# Minibinder interface changes against an SRPBCC domain-containing protein

The target is an SRPBCC domain-containing protein from Sphingobacteriales.

Target sequence: MENKILKMSADINAPAEAVWDVLVKDELNRQWYAAFSEGSHAETDWQQGSRVIFTDDSKRGVTGILTTVEPYKIIYIDYDGEVVNGQAELNSQDAMVGAHESYVLAHKNGVTHLDVELGVPDEYAEMMEEMWKKALPILKQLAENLNK

Starting binder sequence: GRRVVVEDENGIRFELEDVPSPGPVSNRARLAFLRRFLAFFLRWFLAVPDDASPEEKERLLRIFLRALERVRELEEEAEEDDAARRRRRR

Predicted complex (target, then binder):
Amino acid sequence: MENKILKMSADINAPAEAVWDVLVKDELNRQWYAAFSEGSHAETDWQQGSRVIFTDDSKRGVTGILTTVEPYKIIYIDYDGEVVNGQAELNSQDAMVGAHESYVLAHKNGVTHLDVELGVPDEYAEMMEEMWKKALPILKQLAENLNK
Amino acid sequence: GRRVVVEDENGIRFELEDVPSPGPVSNRARLAFLRRFLAFFLRWFLAVPDDASPEEKERLLRIFLRALERVRELEEEAEEDDAARRRRRR
């Protein structure tokens, strides 16, 4: 079974710091996570080596390790478990285990280029893409609004 | 296959790239997750505002129907895996 990498990019008229805030501050990232599910949020301190739990009102989700965090430059997540009843379960055969998710920022001339990558099983790829088509514009708008 | 989405006026681009499977996820595990995710996607789709174009609604429906077909395929593959496992244990 082949997997897919969903690659997305956006040019955001804001400094990297504003884009970063939209990625890591709970009150901001919930606004674009909402495109995926009700109550979608992250439980983490956003420090390199820390665990992140992504979950929602169903209390299911995915969990992984922030293997790289360089402020204003990169977040890289390796998924190693699922979330069941709000708790990480690391002996999971979840389809997202082994996938990655990354955010790479590069600021130049007043514009931050954001590259997002997400590994997904083939079965989810098109549906996940449709959800990200709704989420990314919100992320961009939030960051540009902070810059004003 | 590979797909290049033409960027919109906001500079947003999408691309899907095929890669080798990373791990030993069983067909039964894939089936369980696809069933859950498909139920979620259906609710998400039904919550999309009615001002979406007919073309967009048709595309989303086609995506949903392909996922349903994948459920049937995984059901068959999981049954074959179970049958093969039973034969090896004899």

All structures and binding outcomes here are computed predictions, with no affinity measurements behind them.

## The binder's first helix

Trial 1 makes the change F40K, and the modelled interaction gets much stronger. In the binder's first helix, F40 rests against target F36, S37 and M131, whereas lysine only grazes them and reaches toward target D56. A flexible, positive side chain may suit this acidic neighbor better than an aromatic ring does. The variant becomes the current lead.

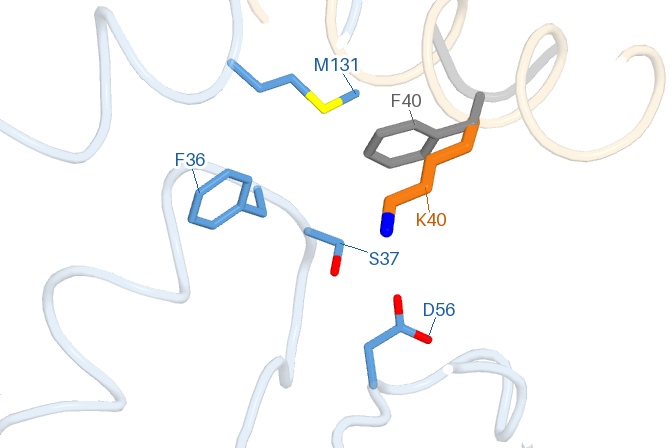
F40K beside target F36, S37, D56 and M131, with the old side chain in gray, the new one in orange and target residues in blue. Each close-up shows one of several predicted models, with close polar atoms joined by dashes; only those that persist from model to model count as bonds in the text.

Trial 2 applies F33L/R36T/R66K and ranks about level with the current lead, which stays. Leucine keeps target A95 but exchanges D94 and Y124 for E82. Threonine replaces a like-charge approach to target R60 with a hydrogen bond, and lysine preserves the salt bridge to target E126. The changes may be individually neutral or may offset one another.

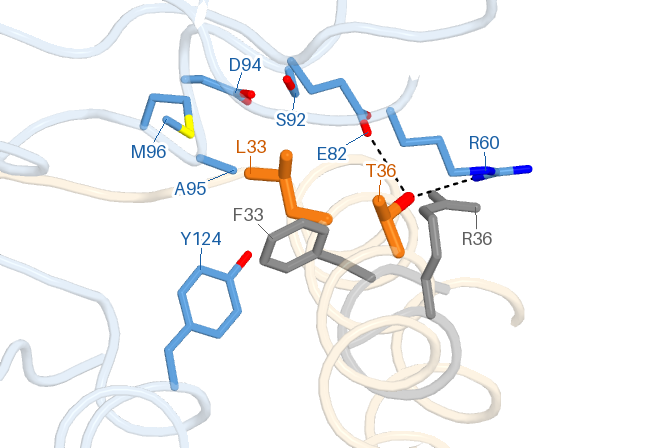
F33L and R36T with target R60, E82, D94, A95 and Y124.

With L38F in trial 3, predicted affinity is far lower, and the change is dropped. L38 lies against target M127, but phenylalanine finds no stable contact with the target. The larger, rigid ring probably fits poorly in the space that leucine fills.

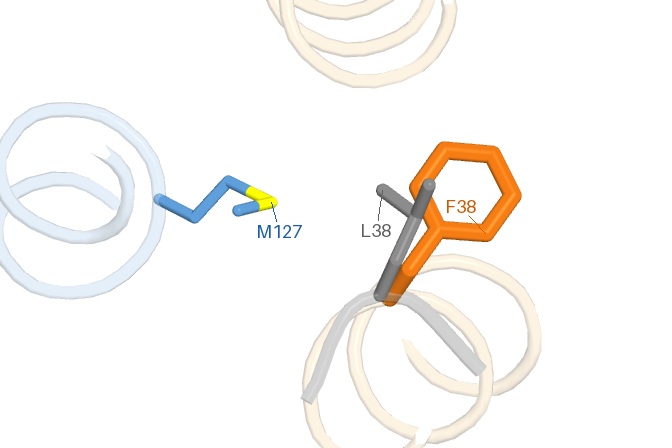
L38F with target M127.

## The paired strand and the helical face

Trial 4 introduces F14Y/A32R and ranks better. On the binder's second strand, which pairs with a target strand, tyrosine keeps the contacts with target M8, E129, K133 and L136 but loses W132. In the first helix, R32 brushes target Q93 where alanine had no lasting contact, and binder R36 gains a salt bridge to target D94. Neither change can be credited alone, and both enter the current lead.

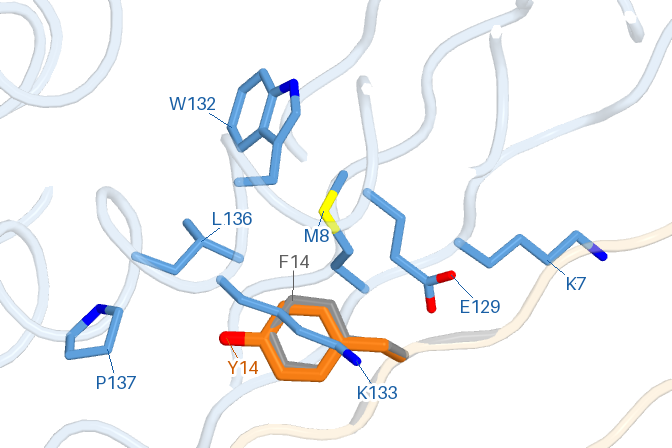
F14Y among target M8, E129, W132, K133 and L136.

A29D, in trial 5, leaves predicted affinity essentially unchanged and is not kept. Neither alanine nor aspartate consistently touches the target from this first-helix position, which probably explains why the added charge matters little.

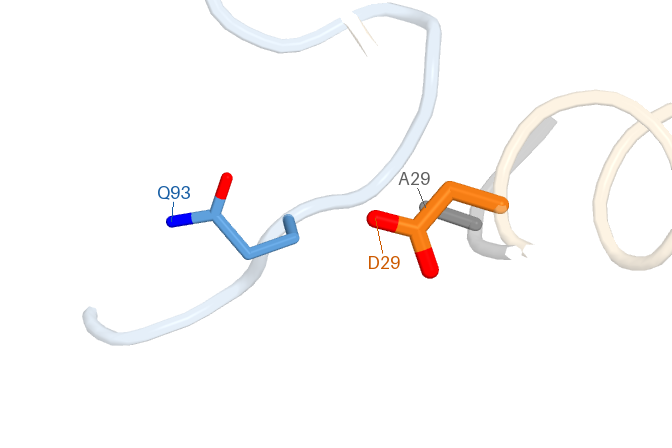
A29D with target Q93.

Trial 6 combines F33M/R59E/A67V, and the modelled interaction gets much weaker. M33 retains target D94 and A95 but loses Q93, while V67 still meets target M127. The clearest loss is in the binder's second helix, where R59 formed a salt bridge with target E130. Glutamate makes no stable contact and could be repelled by that acid, though its effect is not isolated. The set is discarded.

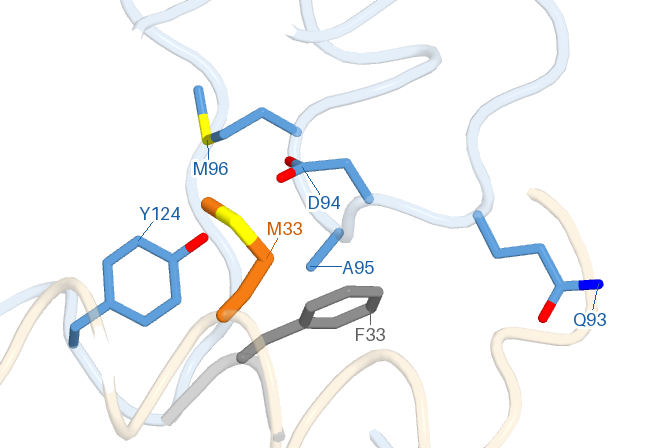
F33M with target Q93, D94, A95 and Y124.

In trial 7, F41V is expected to hurt binding severely. F41 spans target M127 and M131, whereas valine reaches only M127. Binder L38 also loses target M127, and binder R30 and F33 lose target M1 and Q93, respectively. The ring appears to seat the first helix against this methionine patch, and it stays.

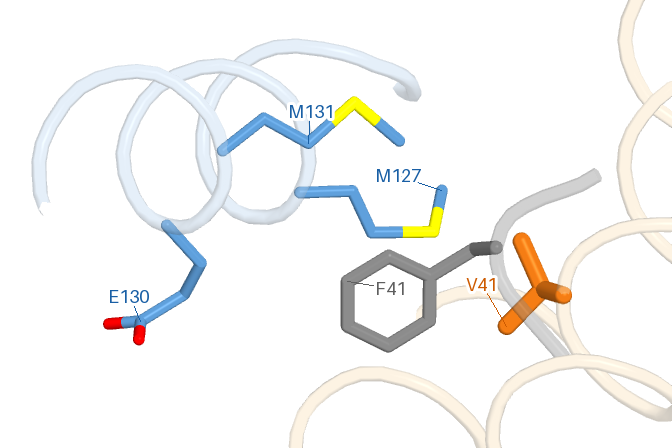
F41V with target M127, E130 and M131.

Trial 8, V19I/F37I/I63D, ranks far worse and is rejected. In the current lead, V19 pairs with the backbone of target N3, F37 covers target Y124, M127, M128 and M131, and I63 meets target E126, M127 and E130. The variant cannot be placed reliably on the target, so its contacts are unknown. An aspartate between target glutamates is a plausible cause, but an unproven one.

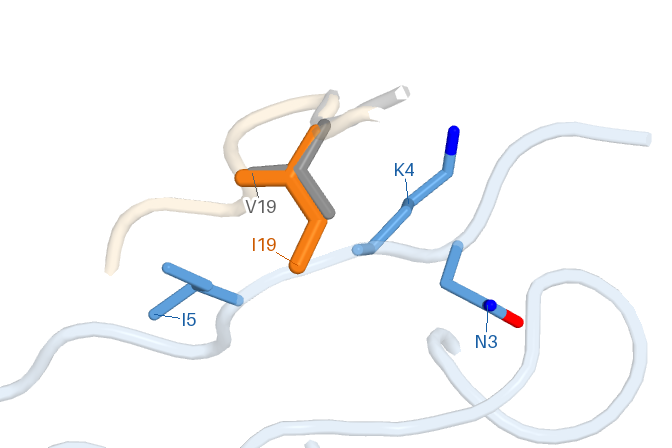
V19I with target N3, K4 and I5.

Trial 9 tests L16Q, with little effect on predicted affinity. Glutamine on the paired strand still lies against target K4 and L6, gives up A125, and forms a hydrogen bond to E129. That bond may compensate for the lost nonpolar packing. The current lead keeps leucine.

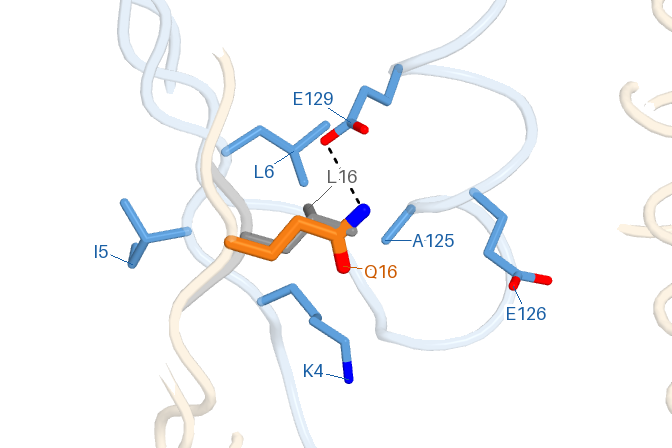
L16Q among target K4, L6, A125 and E129.

Predicted affinity is much lower for K40R/R59E/R66Y in trial 10, so none is adopted. R40 only skims target F36, S37 and M131, where lysine rested on M131. E59 and Y66 lose the salt bridges to target E130 and E126, and a new bridge from binder R62 to E126 does not rescue the design. Together with trial 6, this suggests that the second helix benefits from positive charge facing these acids.

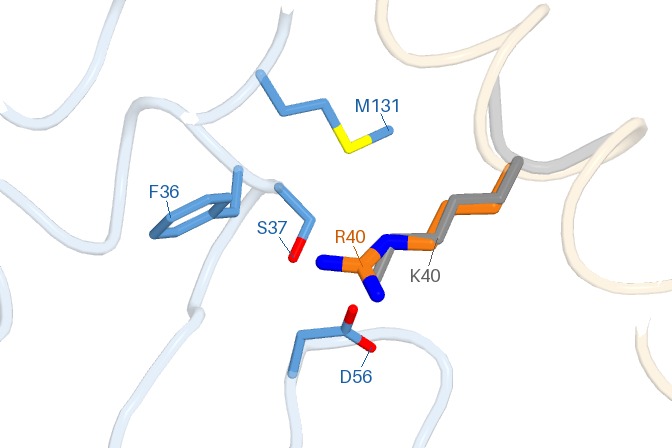
K40R with target F36, S37, D56 and M131.

Trial 11 makes the change F37R and ranks about the same. Arginine keeps target Y124 and trades packing on M127, M128 and M131 for a salt bridge with D94, which binder R36 in turn loses. Position 37 thus seems less dependent on a ring than position 41. The change is not carried forward.

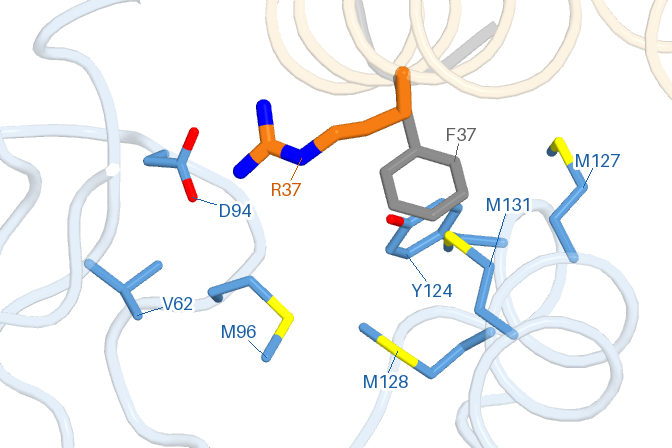
F37R with target D94, Y124, M127, M128 and M131.

## The strand, the adjoining loop and the helix contacts

In trial 12, I12L/G23W weakens the modelled interaction and is set aside. On the strand, L12 keeps target A10, L136 and P137 but loses K140. In the loop, where glycine only grazed target M1, tryptophan lies against target N3, G98, A99, G119 and V120 and forms hydrogen bonds to N3 and the A95 backbone. These broader contacts do not explain the decline.

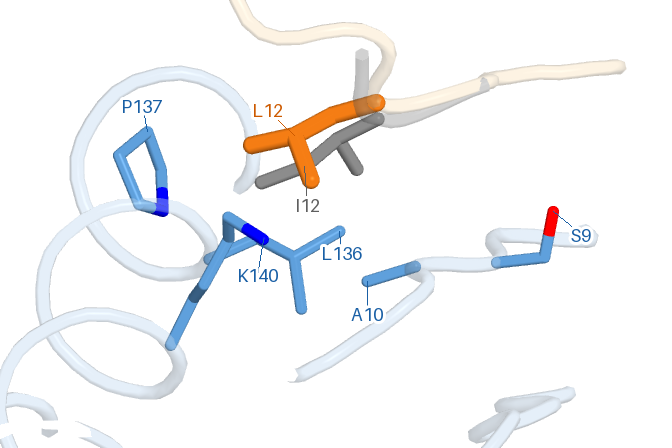
I12L with target A10, L136, P137 and K140.

R13M, in trial 13, makes no appreciable difference to the ranking and is not retained. Both residues form the same backbone hydrogen bond with target S9. Strand pairing uses main-chain atoms, so the side chain here probably matters little.

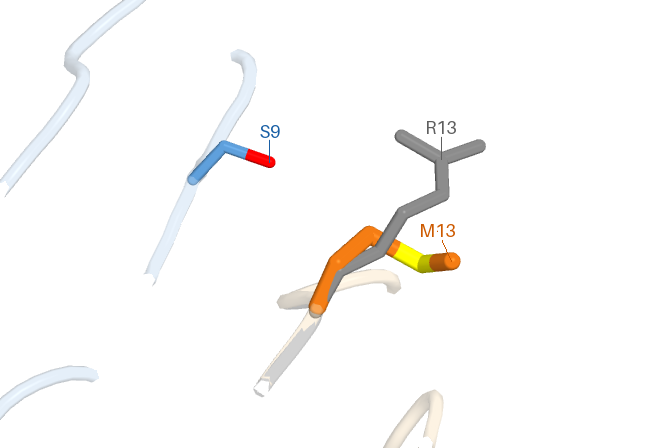
R13M with target S9.

Trial 14 applies R13I/S21A/W44V, and predicted affinity is lower. I13 preserves the strand pairing, while A21 loses a hydrogen bond to the backbone of target M1 but touches M1 and E2. V44 keeps target M131 and K134 but lacks tryptophan's contacts with F36 and E130 and its hydrogen bond to the A35 backbone. Loss of the indole is the likeliest cause, although it is not tested alone. The current lead stands.

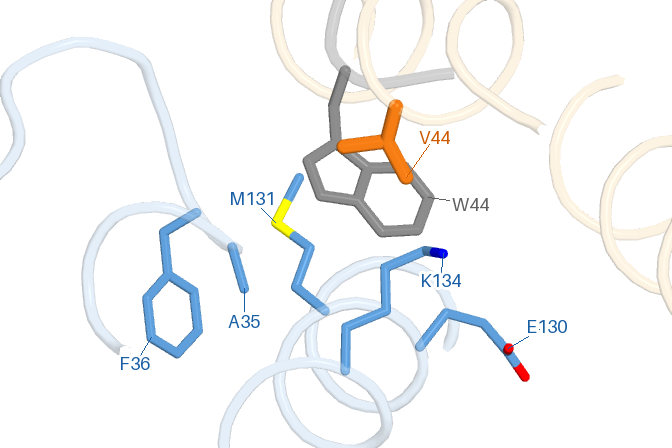
W44V with target A35, F36, E130, M131 and K134.

Trial 15 applies S21A/G23R/I63V, and predicted affinity is higher. A21 again stays against target M1 without serine's hydrogen bond. R23 reaches a target loop that glycine did not, forming hydrogen bonds to the backbone of S92, D94 and V97. V63 holds target E126 and M127 but releases E130. Arginine's ability to bridge backbone carbonyls may drive the gain, but the credit belongs to the set, and all three changes join the current lead.

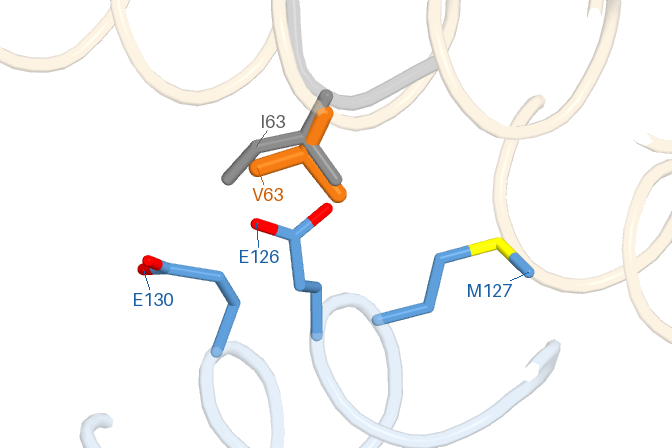
I63V with target E126, M127 and E130.

The R30Q/F41I pair in trial 16 ranks far worse and is dropped. Q30 keeps target M1 but loses the salt bridge to E123. I41 touches target M127 but not M131, just as valine did. This fits the view that smaller, branched side chains cannot replace the ring, though the lost charge may also contribute.

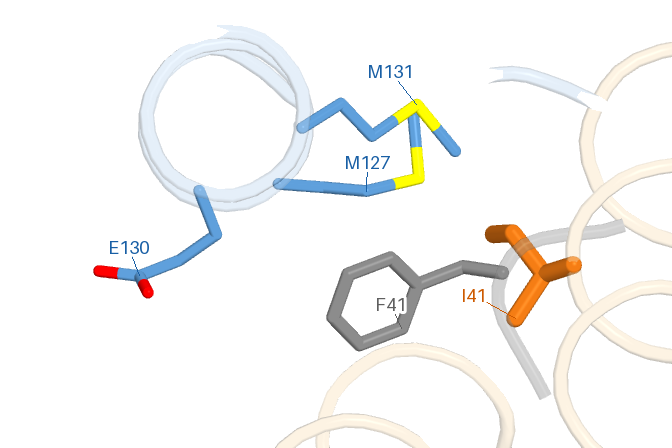
F41I with target M127, E130 and M131.

Trial 17 introduces L16Q/F33A/F37V, and the modelled interaction holds about steady. Q16 again forms a hydrogen bond to target E129. A33 loses target E82 and Q93 and only brushes D94, A95 and Y124, while V37 keeps target Y124 and M127 but not M128 or M131. Both rings appear dispensable in this combination, but the current lead is unchanged.

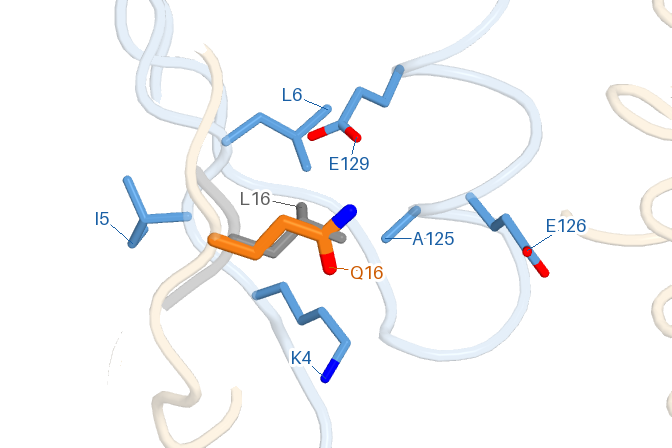
L16Q with target K4, L6, A125 and E129.

With I12W/L16Y in trial 18, predicted affinity is about the same, and neither change is kept. W12 adds contacts with target M8 and S9 and a hydrogen bond to the L136 backbone. Y16 keeps target K4 and L6 but loses A125 and E129. Gains and losses may cancel, or both sites may simply tolerate larger residues.

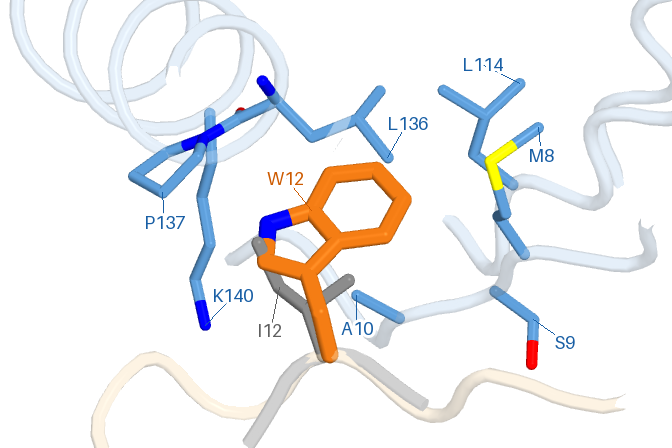
I12W among target M8, S9, A10, L136, P137 and K140.

## The whole interface

The best design is the one from trial 15. It carries F14Y/S21A/G23R/A32R/F40K/I63V, ranks far better than the start and has a confidently predicted interface.

Final binder sequence: GRRVVVEDENGIRYELEDVPAPRPVSNRARLRFLRRFLAKFLRWFLAVPDDASPEEKERLLRVFLRALERVRELEEEAEEDDAARRRRRR

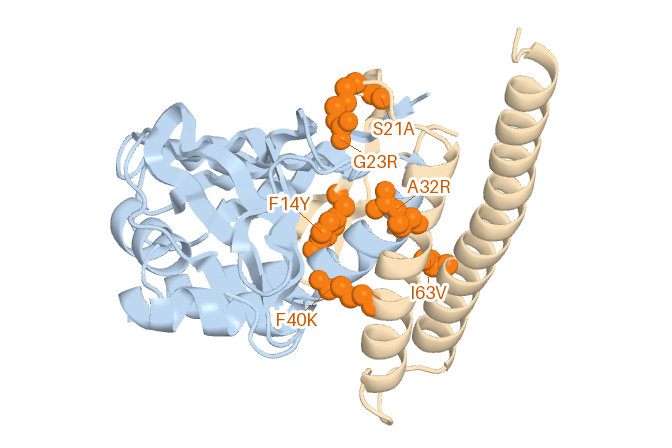
The final complex, with the target in pale blue, the binder in pale orange and side chains that differ from the start as orange spheres.

The predictions favor a binder that pairs a strand with the target, through the backbone of binder positions 13, 15, 17 and 19, and sets nonpolar helix residues against target M127 and M131. The best-supported needs are phenylalanine at binder position 41, leucine at 38 and lysine rather than phenylalanine at 40, where the final model shows a salt bridge to target D56.

With less certainty, because the evidence comes from combined changes, they favor tryptophan at binder position 44, arginine at 23 reaching the target loop, a nonpolar residue at 63, and positive side chains at 59 and 66 opposite target E130 and E126. Binder positions 13, 16, 29, 33 and 37 accept varied chemistry.

The changes to avoid are a smaller branched residue at binder position 41, a bulky ring at 38 and, probably, a small residue at 44 or an acid at 59 or 63. Added contacts alone do not reliably raise predicted affinity.